# Side-chain substitutions in a minibinder for mannitol-specific enzyme IIA

The target is the bacterial mannitol-specific phosphotransferase enzyme IIA component, part of the phosphoryl relay that drives mannitol uptake.

Target sequence: MTDLVQQAGIKLDATASSPEEAVDICGKLLVELGAITSSYADAMWEREQIFPSAIGMGFAIPHGTDESRAHVIFDQLVFVRLAKPISWADDEVTCVLGIASQGDGHVELLGNLAEMIQDEDKLAILQNSDNPEEIAQLLLGND

Starting binder, 65 residues: SPMTAAERREKQERVARLKGFIRFHQGIVAEYRRQGDLRAAARANARVNWLKEVVSLLEGQLAAN

The two are predicted to dock like this:
Amino acid sequence: MTDLVQQAGIKLDATASSPEEAVDICGKLLVELGAITSSYADAMWEREQIFPSAIGMGFAIPHGTDESRAHVIFDQLVFVRLAKPISWADDEVTCVLGIASQGDGHVELLGNLAEMIQDEDKLAILQNSDNPEEIAQLLLGND
Amino acid sequence: SPMTAAERREKQERVARLKGFIRFHQGIVAEYRRQGDLRAAARANARVNWLKEVVSLLEGQLAAN
Repeated sequence: MTDLVQQAGIKLDATASSPEEAVDICGKLLVELGAITSSYADAMWEREQIFPSAIGMGFAIPHGTDESRAHVIFDQLVFVRLAKPISWADDEVTCVLGIASQGDGHVELLGNLAEMIQDEDKLAILQNSDNPEEIAQLLLGND
Repeated sequence: SPMTAAERREKQERVARLKGFIRFHQGIVAEYRRQGDLRAAARANARVNWLKEVVSLLEGQLAAN
């Protein structure tokens, strides 16, 4: 049984100079975890070019196209914090959440994320914690 | 799979909380507009729009069940 978020899917010291590089990091992590094929990773960047996934507060949530869900092996989220902010759709992004979902499982995660970033203490953990386990448990709703 | 009554209630409560956040951030947009800080207003409004999208997805799940 694989949790939606794993410590191995959390990278706190990543370097990217563009949204394409950041999305690529997320896709590679998802492939390494076995959650997606490379076709889904390609679709993540395709989808990003249609409508950027920057949601404000320094967060972006890259995910694949609807048709690429066939290339998701199991639902998984990866969290990538960038060492330096990058420009992403008129926002400065440091936190990138790559999402792979076969069905509607991602909707619950989006709801949890939306509430989490309104909580100052939880937001600060996502932005600043050096403890991957703490971040994983927070994203799973275990806090 | 059908949503249980408990799951439905939890999701309805989450929708209500998110709508509260939407109203709060709409107030922030209005304040930045009064100050003439149109870039800050636009960034705050993007947050409002994303929260509305999340609410729409959750309400879709409630309607389907």

The site includes a helical stretch of the target, Val107 to Gln118, that mixes nonpolar and acidic side chains, and a neighboring loop around Ile55. The binder faces it with two helices. Every structure and binding effect described here is computed, not measured.

## 1. Ala46→Leu

Could Ala46→Leu give the binder a tighter hold on the target? Yes, the predicted hold is far tighter than the starting design's. Alanine, in helix 2, has no steady partner, whereas leucine reaches the target's loop residues Gly56 and Asp90, probably filling empty space. Binder Ala42 also meets target Asp90, and binder Arg47 gains a hydrogen bond to target Gln118. This mutant becomes the current lead.

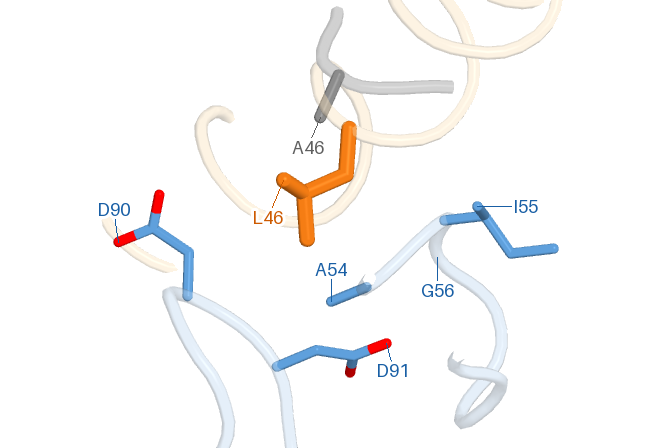
Ala46→Leu, with the old side chain gray, the new one orange, and target residues including Gly56 and Asp90 blue. These views use one predicted model apiece and draw its polar contacts as dashes; the discussion ignores those that don't recur across predictions.

## 2. Arg17→Met

Consider Arg17→Met. Does it raise, lower, or preserve binding? It lowers predicted binding sharply and is not kept. Arginine, in helix 1, forms a salt bridge with target Glu115, which uncharged methionine cannot replace. The mutant has no reliable placement on the target, suggesting that this charge pair helps anchor the binder.

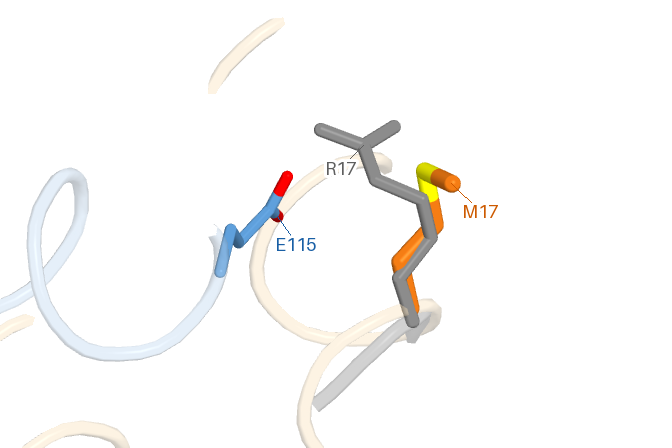
Arg17→Met laid onto the current lead's pose, beside target Glu115.

## 3. Arg47→Gln

Does the Arg47→Gln mutant lose or gain affinity relative to the current lead? It gains predicted affinity and takes over as the current lead. Like arginine, glutamine at this helix 2 position touches target Met57 and hydrogen-bonds to target Gln118. It gives up target Ile117 but adds hydrogen bonding to the backbone of target Ile55, which binder Leu46 now touches too. A smaller, uncharged residue may let the helix settle against the loop.

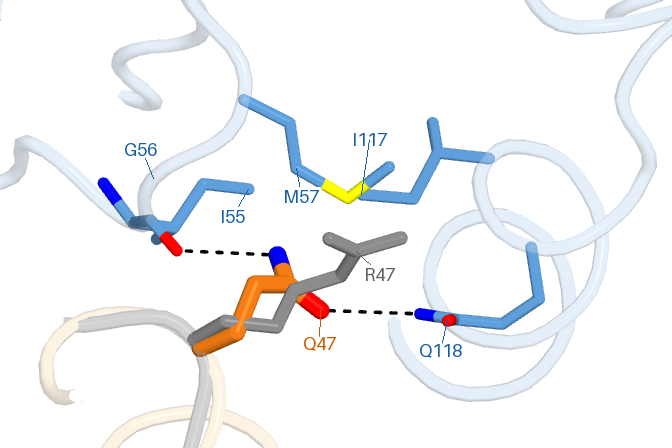
Arg47→Gln near target Ile55, Met57, Ile117 and Gln118.

## 4. Ala42→Lys and Trp50→Phe

Could Ala42→Lys with Trp50→Phe tighten the hold? Yes, the modelled hold is tighter, and both helix 2 substitutions enter the current lead. Lysine rests against target Asp90, as alanine does. Phenylalanine keeps tryptophan's contacts with target Ile55, Ile61 and Ala114 but not Leu113 or Ile117, while binder Gln47 gains target Gly56. The smaller ring may fit this nonpolar patch more easily, though neither substitution can be credited alone.

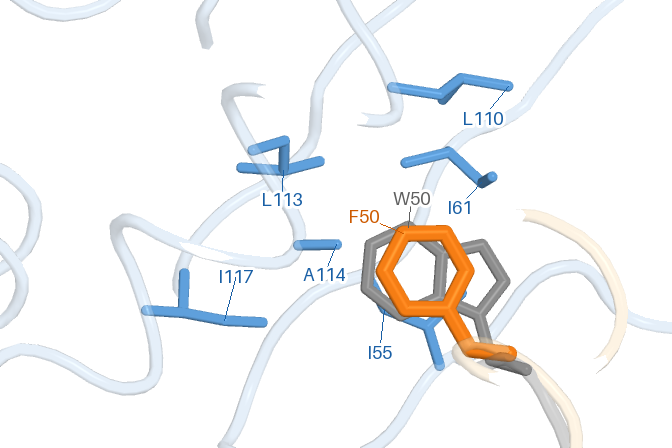
Trp50→Phe among target Ile55, Ile61, Leu113, Ala114 and Ile117.

## 5. Leu51→Met

Consider Leu51→Met. Does it raise, lower, or preserve binding? It preserves predicted binding, and the current lead stands. Leucine, in helix 2, sits against target Ala114, while methionine only grazes target Ala114 and Gln118. Close packing at this position appears dispensable.

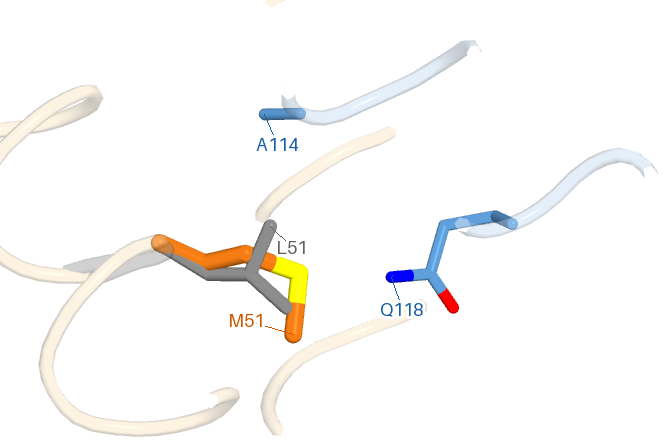
Leu51→Met beside target Ala114 and Gln118.

## 6. Arg14→Glu

Is affinity lost or gained with Arg14→Glu? Much of the predicted affinity is lost, so arginine stays. From helix 1, it forms salt bridges with target Glu108 and Glu115, hydrogen-bonds to target Asn112 and lies against target Gly111. Glutamate brings a negative charge to this acidic patch, and repulsion probably explains why no dependable bound arrangement emerges.

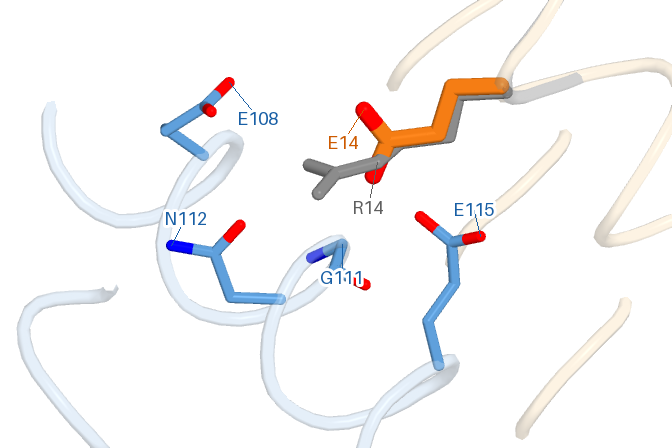
Arg14→Glu laid onto the current lead's pose, with target Glu108, Gly111, Asn112 and Glu115.

## 7. Lys42→Arg

Could Lys42→Arg give a tighter hold? No, the computed hold stays similar, and lysine remains. Both residues touch target Asp90, and arginine adds a salt bridge to it. Such a bridge may gain little when water competes for the charges.

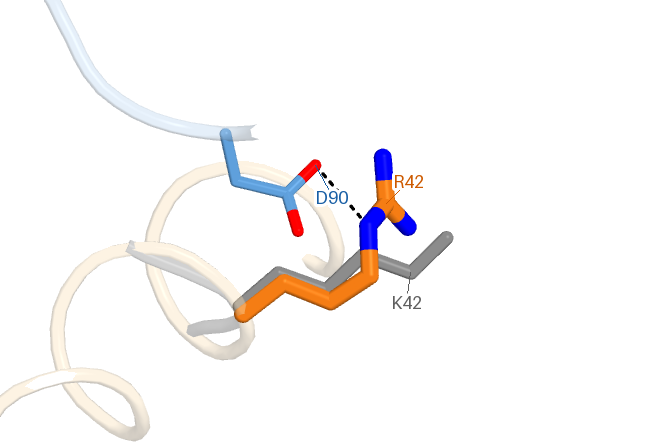
Lys42→Arg beside target Asp90.

## 8. Leu18→Ile and Arg39→His

Consider Leu18→Ile with Arg39→His. Do they raise, lower, or preserve binding? They preserve predicted binding, and neither is carried forward. In helix 1, isoleucine keeps leucine's contact with target Glu115 but loses target Ala114. In helix 2, arginine has no steady partner, and histidine just brushes target Asp90. Both changes may be minor, or they may offset each other.

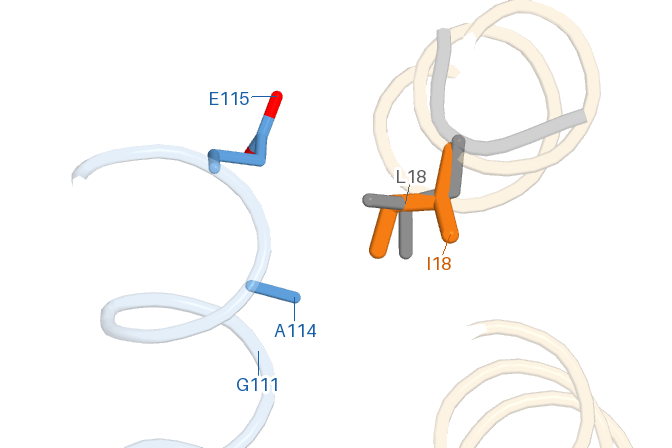
Leu18→Ile near target Gly111, Ala114 and Glu115.

## 9. Gln47→Val

Does the Gln47→Val mutant lose or gain affinity? Neither is predicted, so glutamine stays. Valine still touches target Gly56 and Met57 but lacks the hydrogen bonds to target Ile55 and Gln118, while binder Phe50 picks up target Ile117. Glutamine's advantage over arginine may therefore owe more to shedding bulk or charge than to hydrogen bonding.

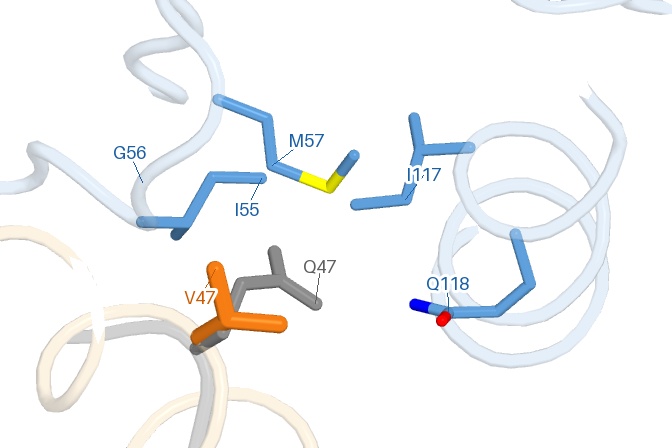
Gln47→Val near target Ile55, Gly56, Met57 and Gln118.

## 10. Gln61→Met

Could Gln61→Met strengthen the hold? No, the expected hold is similar, and the current lead is unchanged. Both side chains lie against target Val107 from the end of helix 2, and making this contact more nonpolar brings no evident benefit.

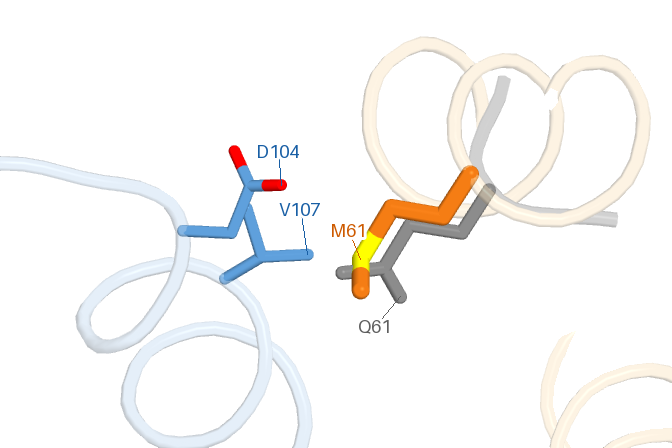
Gln61→Met near target Asp104 and Val107.

## 11. Phe21→Ala

Consider Phe21→Ala. Does binding rise, fall, or hold steady? Predicted binding holds steady, and the substitution is not adopted. Alanine, in helix 1, still touches target Gln118, as phenylalanine does, so the ring seems to add little.

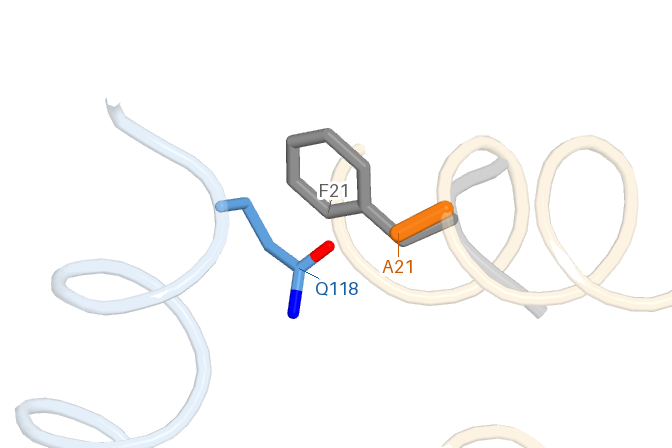
Phe21→Ala beside target Gln118.

## 12. Phe50→Leu

Would you expect Phe50→Leu to lose or gain affinity? It loses a great deal of predicted affinity, so phenylalanine stays. Leucine keeps target Ile55 and Ala114 but no longer reaches target Ile61. Binder Gln47 also loses its backbone-to-backbone hydrogen bond with target Ile55, and binder Val54 parts from target Ala114. An aromatic ring probably fills this patch in a way that seats the surrounding helix.

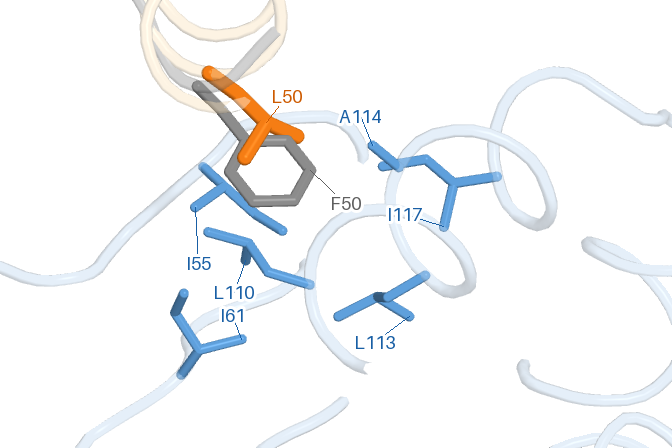
Phe50→Leu among target residues including Ile55, Ile61 and Ala114.

## 13. Leu46→Met

Could Leu46→Met give a tighter hold? No, the modelled hold stays similar, and leucine is retained. Methionine shares its contacts with target Gly56, Asp90 and Asp91, and trades target Ile55 for Ala54. Either side chain seems long enough to span a gap that alanine cannot.

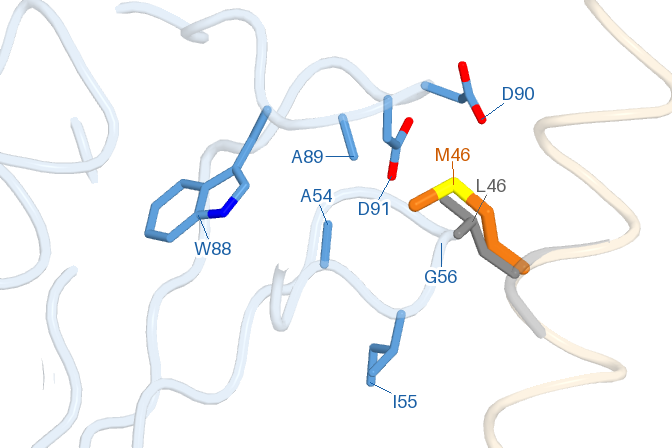
Leu46→Met near target Ala54, Ile55, Gly56, Asp90 and Asp91.

## 14. Phe21→Ala and Gln47→Met

Consider Phe21→Ala with Gln47→Met. Do they raise, lower, or preserve binding? They preserve computed binding, leaving the current lead in place. Alanine again touches target Gln118. Methionine loses glutamine's hydrogen bond to that residue, but keeps the backbone-to-backbone bond with target Ile55 and the contacts with target Gly56 and Met57, and adds target Ile117. Position 47 appears to accept varied uncharged side chains.

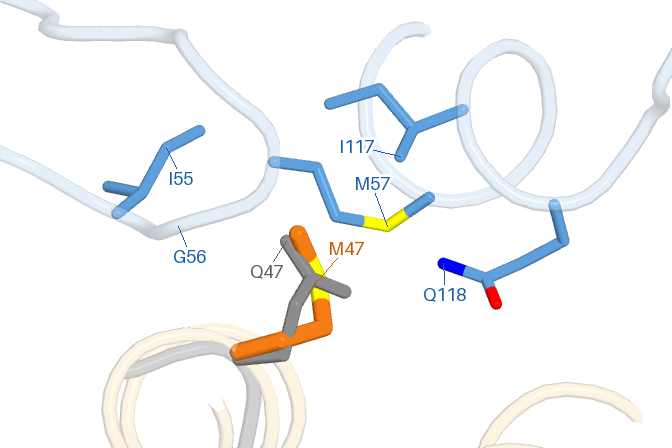
Gln47→Met near target Ile55, Gly56, Met57, Ile117 and Gln118.

## 15. Phe21→Val

Does the Phe21→Val mutant lose or gain affinity? Predicted affinity is about the same, and phenylalanine remains. Small, branched valine maintains the contact with target Gln118, again suggesting that no ring is needed.

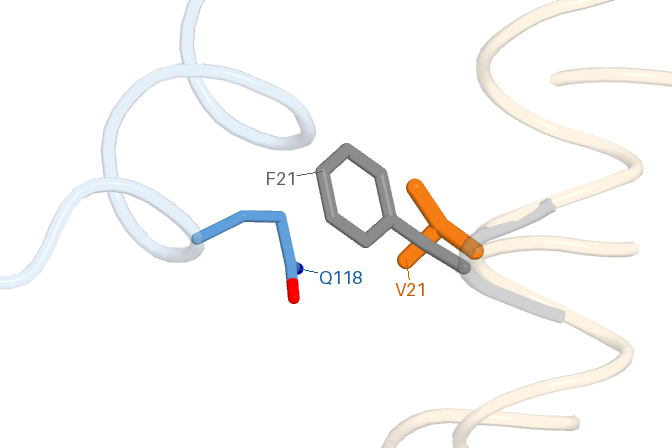
Phe21→Val beside target Gln118.

## 16. Phe21→Leu

Could Phe21→Leu tighten the hold? No, the predicted hold stays similar, and leucine is not adopted. It too meets target Gln118. Some packing elsewhere lapses, including binder Val54 against target Ala114, without apparent cost.

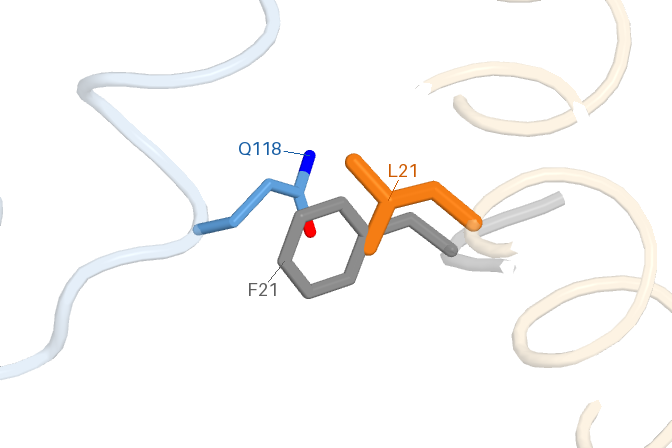
Phe21→Leu beside target Gln118.

## What this target wants from a binder

The best design overall is mutant 4, which carries Ala42→Lys, Ala46→Leu, Arg47→Gln and Trp50→Phe and is predicted to bind far better than the start.

Its sequence: SPMTAAERREKQERVARLKGFIRFHQGIVAEYRRQGDLRAAKRANLQVNFLKEVVSLLEGQLAAN

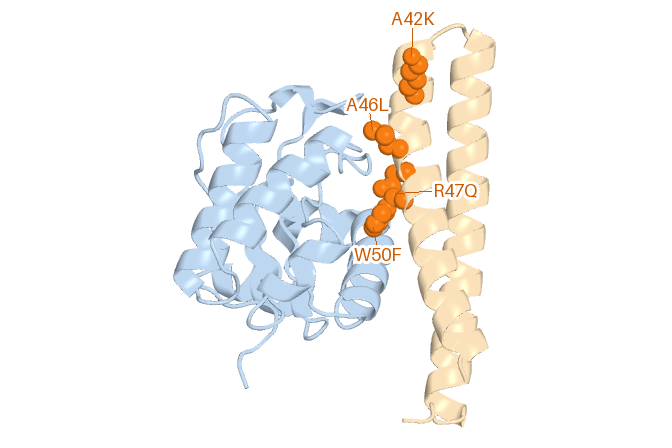
The whole final complex, with the target pale blue, the binder pale orange, and side chains that differ from the start as orange spheres.

On binder helix 1, the predictions favor arginines at 14 and 17, facing the target's acidic patch at Glu108 and Glu115. On helix 2, they favor leucine or methionine at 46 to reach target Gly56 and Asp90, an uncharged residue at 47 beside target Met57, and an aromatic ring at 50 against target Ile55, Ile61 and Ala114.

Binder position 21 tolerates a range of nonpolar sizes, and arginine at 42 or methionine at 51 or 61 makes little difference. The predictions argue against removing the positive charge at 17, reversing it at 14, leaving alanine at 46 or arginine at 47, and replacing the ring at 50 with leucine.